# A nanobody against a Chryseobacterium SMI1/KNR4 protein

The starting design is a nanobody that rests all three CDRs, and part of its framework, on an SMI1/KNR4 family protein from Chryseobacterium sp. KBW03. All structures and binding outcomes here are computed, not measured.

Target: MGVQPDMIKAKEKELSIQLTDELSIFFQNISKLILEGVEINFTELADETIQKKQYLTLGEFWLYGDGDQLLYNLENHHIYIFAHENQPPKAIKVANSFTDFIEKKLVTYLKEYE

Starting nanobody: QVQLQESGGGLVQAGGSLRLSCAASGTTRGILSMGWYRQAPGKEREFVATITSIDIIIYADSVKGRFTISRDNAKNTVYLQMNSLKPEDTAVYYCAVRRKLSLSPRDITIYWGQGTQVTVSS

Here is the predicted structure of the unmutated complex.
Amino acid sequence: MGVQPDMIKAKEKELSIQLTDELSIFFQNISKLILEGVEINFTELADETIQKKQYLTLGEFWLYGDGDQLLYNLENHHIYIFAHENQPPKAIKVANSFTDFIEKKLVTYLKEYE
Amino acid sequence: QVQLQESGGGLVQAGGSLRLSCAASGTTRGILSMGWYRQAPGKEREFVATITSIDIIIYADSVKGRFTISRDNAKNTVYLQMNSLKPEDTAVYYCAVRRKLSLSPRDITIYWGQGTQVTVSS
């Protein structure tokens, strides 16, 4: 269900990064989240440089384009999507925090299935 | 099957305003976003604005600051308030709904309205 702490440390070493507390706590509770149009998967985490800025790729976002990358900026902790079908392609900020993004999507999902 | 009903188009002088509406009915579970595209004669259809199920709003650069998208979840209705209209905004405006049909991430369908004409005279 969740990721063990030693696997989190191994991923941090692999990527030469340190996960923030909000990400580490999330993945210790759930390793993979698939909600309508949003996919997040610990095993697919990767570092990415986009337009000279560093991001951690979290997964995919299908609410705007088809499979836009879901991005976490480790410096400001904001959530972006990489709108790869835009001309030109660009990163678009979609939330001020990972926690806010997840809570909003989870609340929306639960209301759909009440 | 989602049915879309658009309204609010028309003729307006440059600088004027119009408000478009699009109501979705039928099977509305799994709607990921609702938005607007437009197509001028002889041009390809272009993105205008969208609002997602989690209230993320995205605008085309050409309409930012002049157009405002909003929705009423109780009515499954999206609105486009168009202010400071220019002759270049003249087009058929189409409502579009992205809907997820299954748990597969690629099982997404886009439903289109019939279109409503917006004409901005100089």
């Amino acid at each position: 269900m969740g990721v063990q702490p030693d696997m989190i440390k191994a991923k941090e070493k692999e990527l030469s990064i340190q996960l923030t507390d909000e990400l580490s706590i999330f993945f210790q509770n759930i390793s993979k989240l698939i909600l309508e149009g949003v996919e997040i998967n610990f095993t697919e985490l990767a570092d990415e440089t986009i337009q000279k800025k560093q991001y951690l790729t979290l997964g995919e976002f299908w609410l705007y384009g088809d499979g836009d990358q879901l991005l976490y900026n480790l410096e400001n902790h904001h959530i972006y999507i990489f709108a790869h079908e835009n001309q030109p392609p660009k990163a678009i900020k979609v939330a001020n925090s990972f926690t806010d993004f997840i809570e909003k999507k989870l609340v929306t999902y639960l209301k759909e299935y009440e | 099957q989602v049915q879309l009903q658009e309204s609010g188009g028309g003729l307006v002088q440059a600088g004027g305003s119009l408000r478009l509406s699009c109501a979705a009915s039928g099977t509305t579970r799994g709607i990921l976003s609702m938005g607007w595209y437009r197509q001028a004669p002889g041009k390809e259809r272009e993105f205008v604005a969208t609002i997602t199920s989690i209230d993320i709003i995205i605008y085309a650069d050409s309409v930012k600051g002049r157009f405002t998208i909003s929705r009423d979840n109780a009515k499954n209705t999206v609105y486009l308030q168009m202010n400071s209209l220019k002759p270049e905004d003249t087009a058929v405006y189409y409502c579009a709904v992205r809907r997820k049909l299954s748990l597969s991430p690629r099982d997404i369908t886009i439903y289109w309205g019939q279109g409503t004409q917006v004409t901005v005279s100089s």

Numbering runs sequentially along each chain, not by an antibody scheme. The binder surrounds the target's W62–D66 loop, while CDR2 also reaches nearby strands and a helix. This design is the first incumbent, the best so far, on which substitutions are made.

## CDR contacts around the central loop

Would dropping G30R/S33L mean missing a better predicted binder?

No, predicted binding falls sharply. In the incumbent's CDR1, the G30 backbone hydrogen-bonds to target E112, and S33 to the backbone of target L63. The variant has no reliable pose, so neither substitution can be singled out.

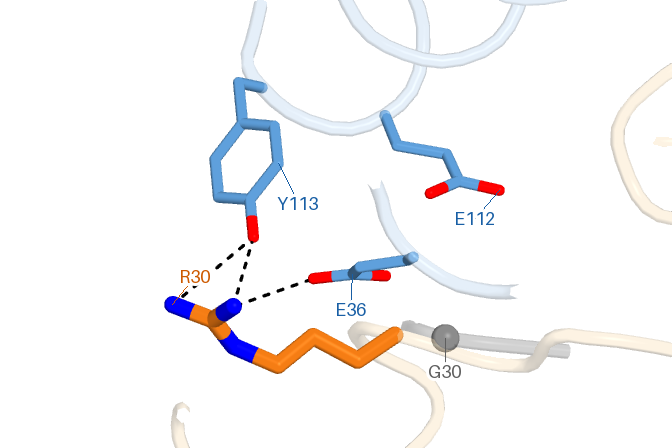
G30R near target E36, E112 and Y113, with the old side chain gray, the new one orange and target residues blue. These views use one predicted model apiece and draw its polar contacts as dashes; the text follows the consensus of the predictions, so the two can differ.

True or false: I54L/I58R weakens predicted binding.

True, and greatly. In CDR2, I54 lies against target L63 and the F101–T108 helix, and I58 against target Y64 and I92. A charge may suit the latter patch poorly, but the variant cannot be placed confidently.

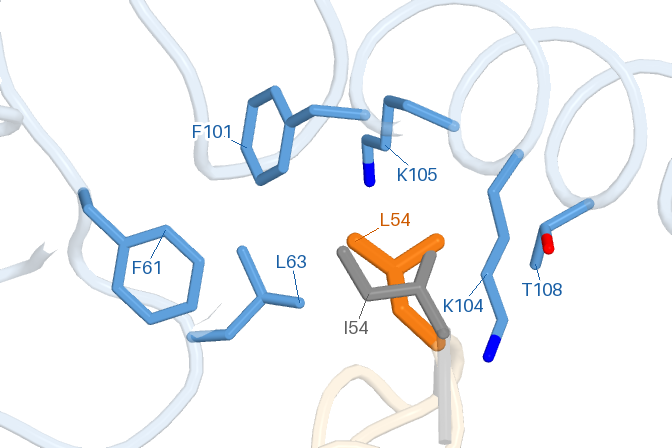
I54L among target L63, F101, K104, K105 and T108.

Does T52I/P105L retain, exceed or fall short of the incumbent's predicted binding?

It falls far short. Binder T52 touches target L63, and P105 touches target E39 and W62. Larger side chains may crowd these sites, though no dependable structure shows it.

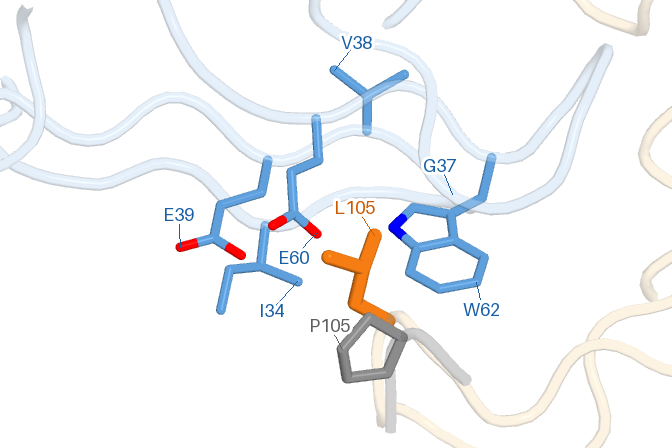
P105L beside target G37, E39 and W62.

Would leaving out K100R/P105N cost us a better predicted binder?

Yes, it is predicted to bind better and becomes the incumbent. In CDR3, R100 touches target E36 as the lysine did. N105 keeps proline's contacts and adds hydrogen bonds to target E39 and the backbone of target L35 and G37, while binder R106 gains salt bridges to target E39 and E60. Asparagine can donate hydrogen bonds where proline cannot, a plausible explanation, although neither substitution is tested alone.

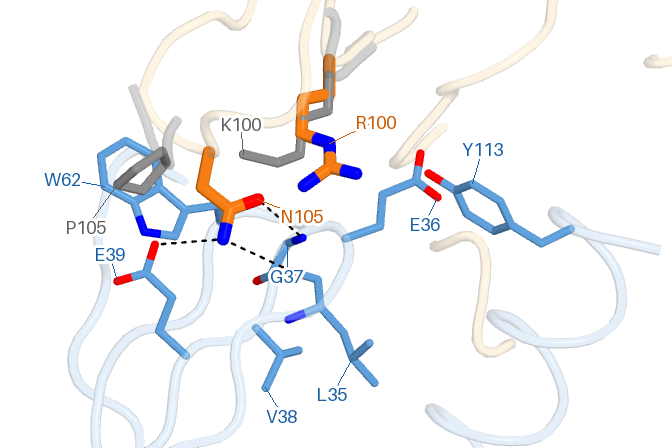
P105N and K100R with target L35, E36, G37, E39 and W62.

## The CDR2 face and its neighbours

Is it true that I31Y/I56F lowers predicted binding?

Yes, it does. Binder position 31 barely reaches the target either way. F56 keeps target V94 but trades target F61 for I92 and K93. Binder I58 loses target I92 and binder R98 loses target G65, although R100 gains a hydrogen bond to the backbone of target L35. The ring may disturb its neighbours' packing.

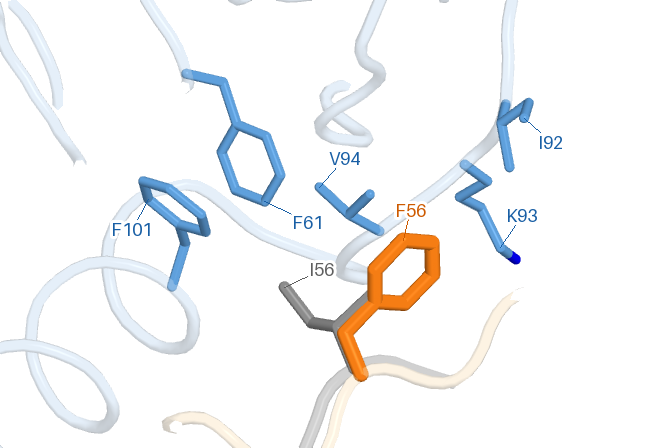
I56F near target F61, I92, K93 and V94.

How does G30R/I58K compare with the incumbent?

Its predicted binding is far weaker. R30 keeps its backbone bond and adds contact with target E36, but K58 loses target I92. The framework also loses F47's contact with target Y64 and D61's salt bridge to target K90. Lysine probably fits this hydrophobic patch poorly.

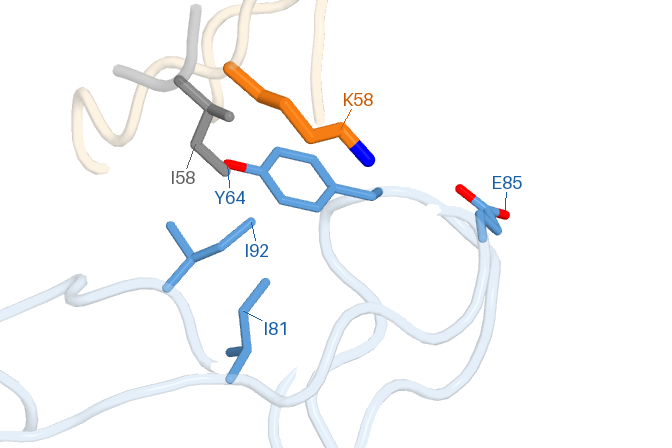
I58K beside target Y64, I81 and I92.

If we skip T50S/I54V, do we overlook a better predicted binder?

No, modelled binding declines. Both side chains lose a carbon: S50 only grazes target Y64, and V54 keeps the helix but loses target L63. Binder G30's bond to target E112 also goes. The shorter residues seem to leave the interface underfilled.

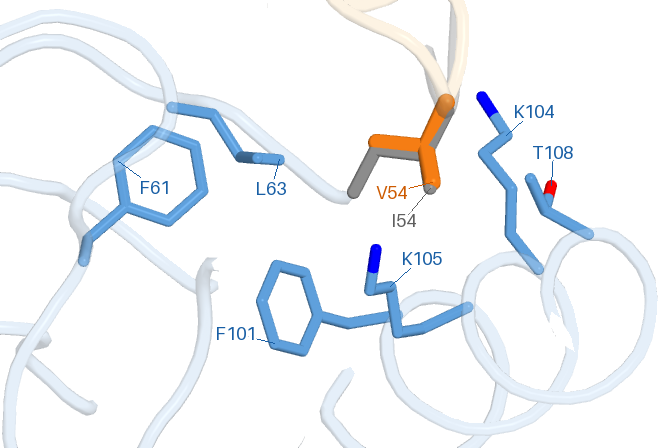
I54V near target L63, K104, K105 and T108.

True or false: with I58L/R106P, predicted binding no longer matches the incumbent's.

True, it is much weaker, with no trustworthy pose. Proline cannot replace R106's salt bridges to target E39 and E60, and leucine changes the shape offered to target Y64 and I92. Either could contribute.

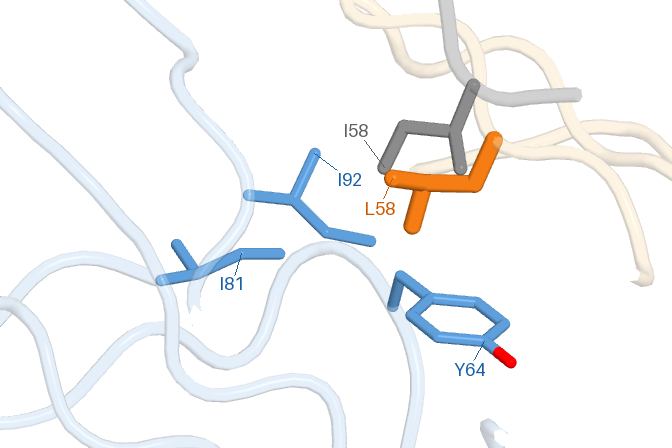
I58L with target Y64, I81 and I92.

## Around target Y64

Does R98M hold, raise or lower predicted binding?

It lowers it sharply. R98 in CDR3 hydrogen-bonds to the backbone of target W62, Y64 and G65 and forms a salt bridge with target D66. No confident placement emerges for the variant, probably because methionine's side chain offers neither the donors nor the charge.

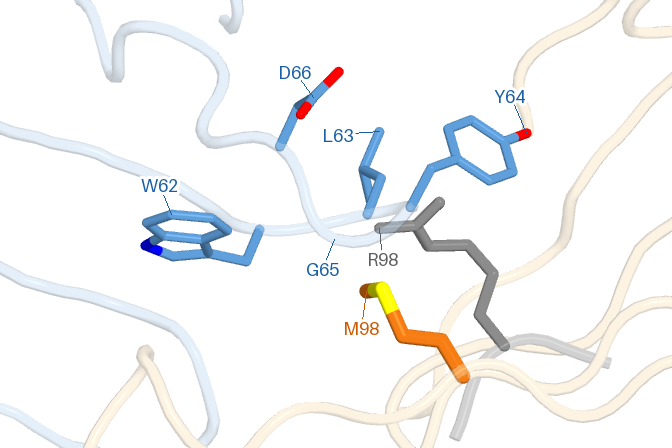
R98M against the target's W62–D66 loop.

Would dropping I58F mean passing over a better predicted binder?

Yes, computed binding improves, and I58F joins K100R/P105N in the incumbent. F58 keeps target Y64 and I92 and also reaches target F61, I81 and V94. The ring appears to fill a hydrophobic pocket that isoleucine only partly occupies.

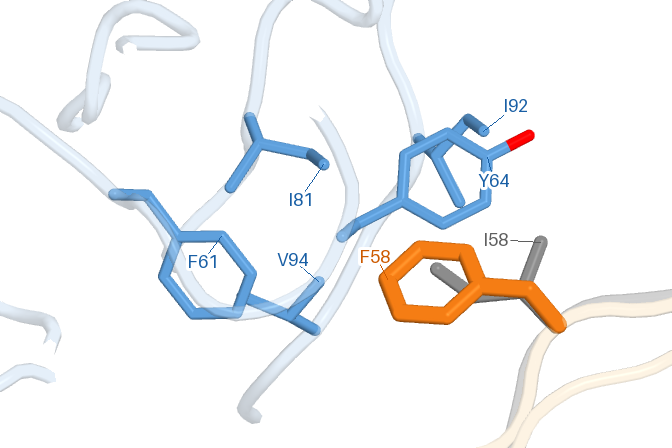
I58F among target F61, Y64, I81, I92 and V94.

True or false: L32F reduces predicted binding.

True, by a wide margin. L32 in CDR1 nestles against target E36 and L63. A rigid ring may be too bulky here, though the variant's pose is too uncertain to tell.

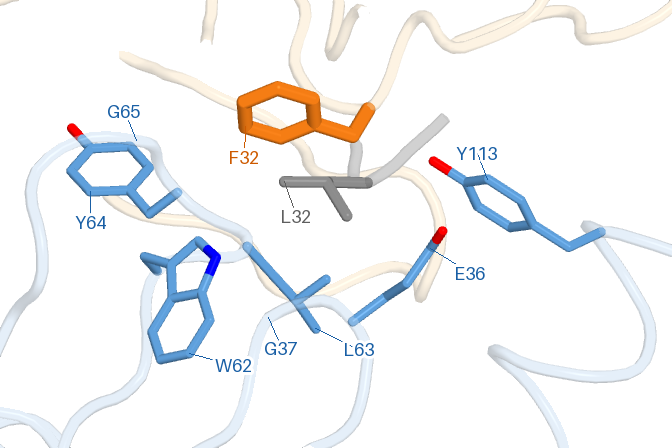
L32F near target E36, W62 and L63.

Does S33E/F58V match, beat or trail the incumbent?

It trails badly in predicted binding and has no reliable pose. Glutamate puts a charge where S33 bonds to the backbone of target L63, and valine probably leaves much of F58's pocket empty.

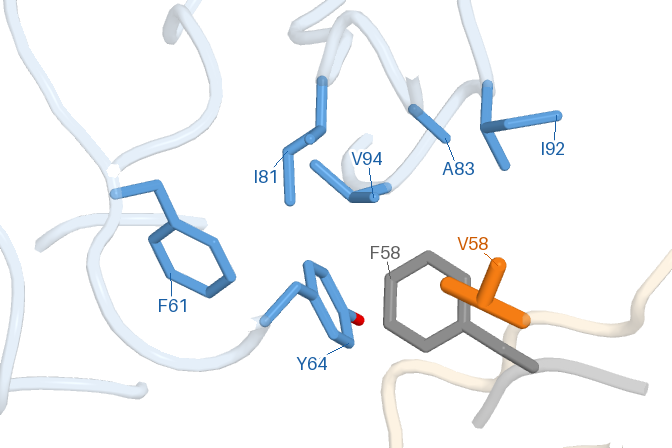
F58V among target F61, Y64, I81, I92 and V94.

Would omitting L32T/S33R sacrifice a better predicted binder?

No, expected binding drops steeply. Threonine offers less hydrophobic surface to target L63, and arginine needs far more room than serine. Without a credible pose, both explanations remain inferences.

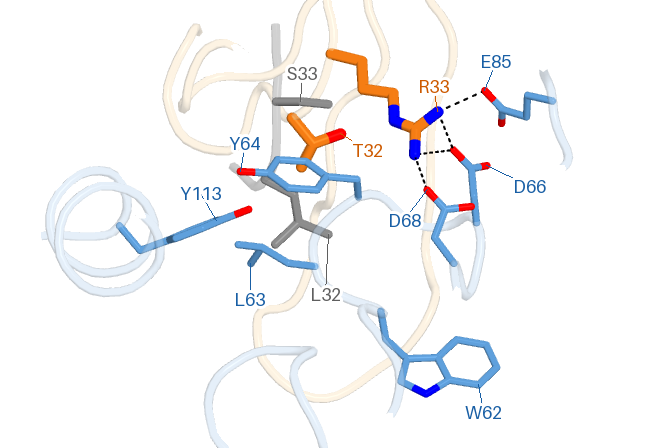
L32T and S33R near target W62, L63, Y64 and D66.

Is it true that S33L/I108V weakens modelled binding?

Yes, severely, and the pose is unresolved. Leucine removes S33's hydroxyl beside target L63, while valine shortens a side chain resting on target W62. Their effects cannot be separated.

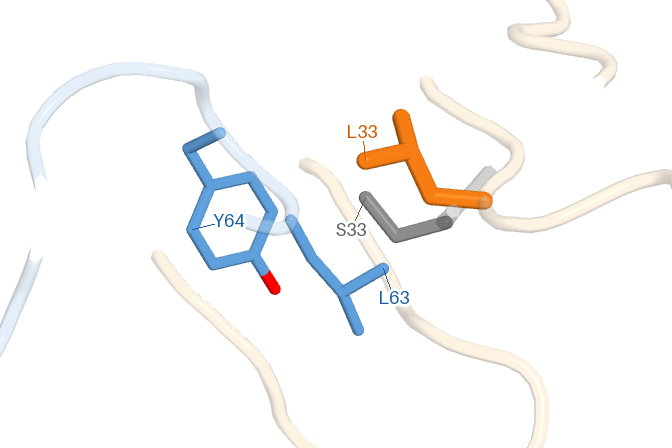
S33L beside target L63 and Y64.

Where does S33W/F58W stand against the incumbent?

Far below it in predicted binding. Tryptophan may overfill both the serine's site at target L63 and the phenylalanine's pocket, but no dependable structure confirms either.

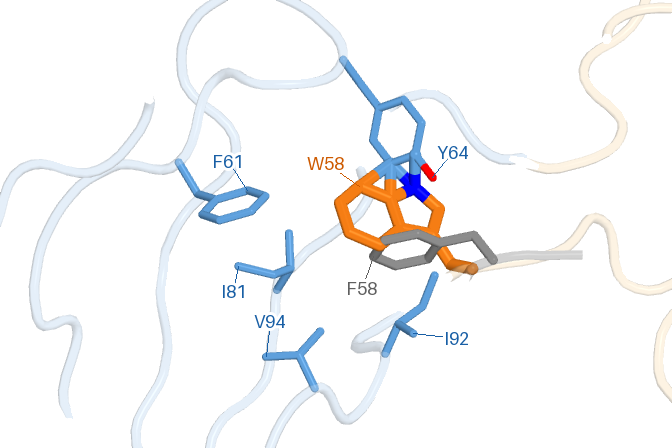
F58W among target F61, Y64, I81, I92 and V94.

If F58M/R98G is set aside, is a better predicted binder lost?

No, computed binding is far poorer, with no settled pose. Methionine gives up the pocket's ring, and glycine removes the side chain that grips the target's central loop, a likely cost given R98M.

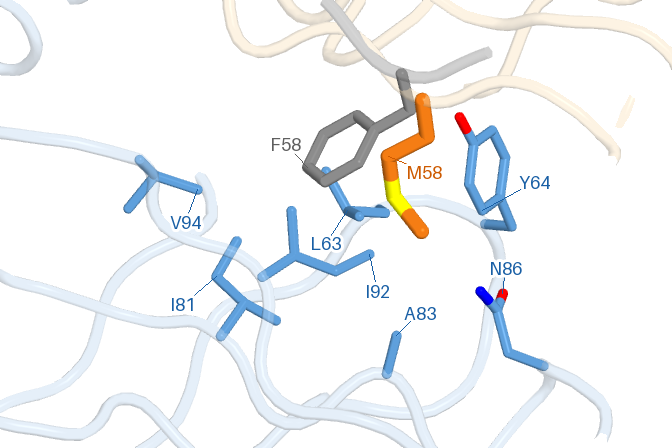
F58M near target Y64, I81, I92 and V94.

## The target helix and the L35–E39 edge

True or false: I54G/R98Y diminishes predicted binding.

True, drastically. Glycine has no side chain to lay against the target helix, and tyrosine cannot replace R98's salt bridge to target D66. Both losses may matter, but the new contacts are uncertain.

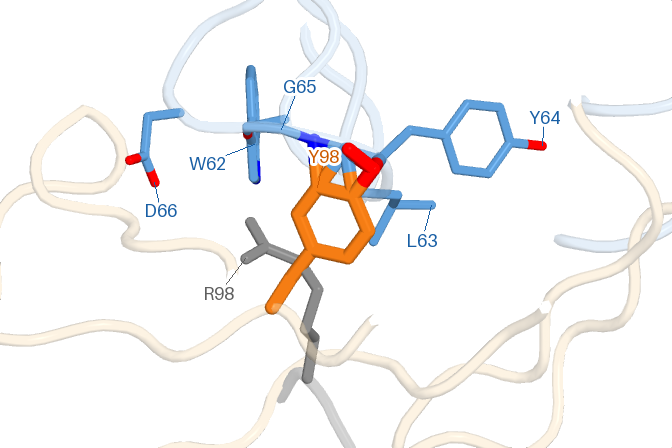
R98Y against the target's W62–D66 loop.

Does F58L/N105Q retain, exceed or fall short of the incumbent's predicted binding?

It falls far short. L58 keeps only target Y64 and I92. Q105 loses the hydrogen bonds to target L35, G37 and E39, suggesting that an extra methylene misplaces the amide. Binder I54 also loses target T108.

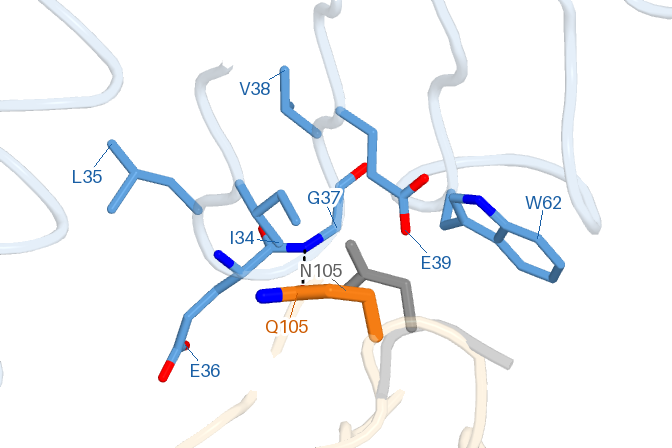
N105Q near target L35, G37, E39 and W62.

Would dropping R29W mean missing a better predicted binder?

No, predicted binding declines greatly. R29 in CDR1 rests on target Y113 and hydrogen-bonds to it, whereas W29 only brushes it. Binder R98 also loses its bond to the backbone of target W62. These lost bonds may explain only part of so large a drop.

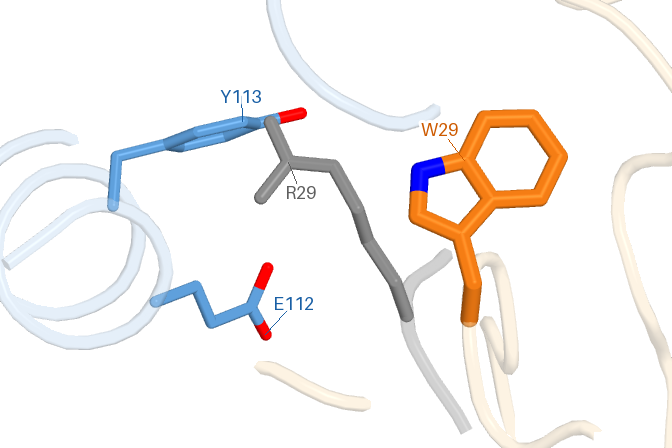
R29W beside target E112 and Y113.

## The whole interface

The best design carries I58F/K100R/P105N. It is predicted to bind better than the start, with moderate confidence in its modelled interface.

Final nanobody: QVQLQESGGGLVQAGGSLRLSCAASGTTRGILSMGWYRQAPGKEREFVATITSIDIIFYADSVKGRFTISRDNAKNTVYLQMNSLKPEDTAVYYCAVRRRLSLSNRDITIYWGQGTQVTVSS

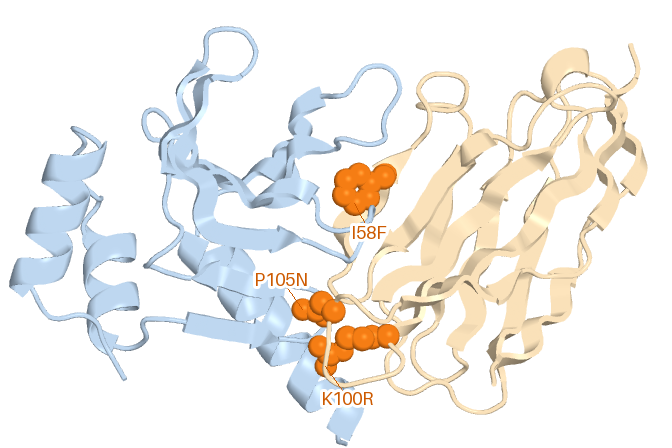
The final complex, with the target pale blue, the binder pale orange and the side chains of I58F/K100R/P105N as orange spheres.

The predictions favor a binder that hydrogen-bonds to the target's loop backbones and fills the hydrophobic pocket beside target Y64. Single substitutions give the clearest support, pointing to phenylalanine at binder position 58, arginine at 98 and 29, and leucine at 32.

Evidence from paired substitutions is less direct. It favors N105, together with R100 and R106, along the acidic edge formed by target E36, E39 and E60. It also favors keeping small hydroxyl-bearing residues at binder S33, T50 and T52, and isoleucines at 54 and 56.

The predictions disfavor charged or smaller residues at binder position 58, added bulk at 32 or 33, shorter side chains at 54, and replacing the arginines at 29, 98 and 106.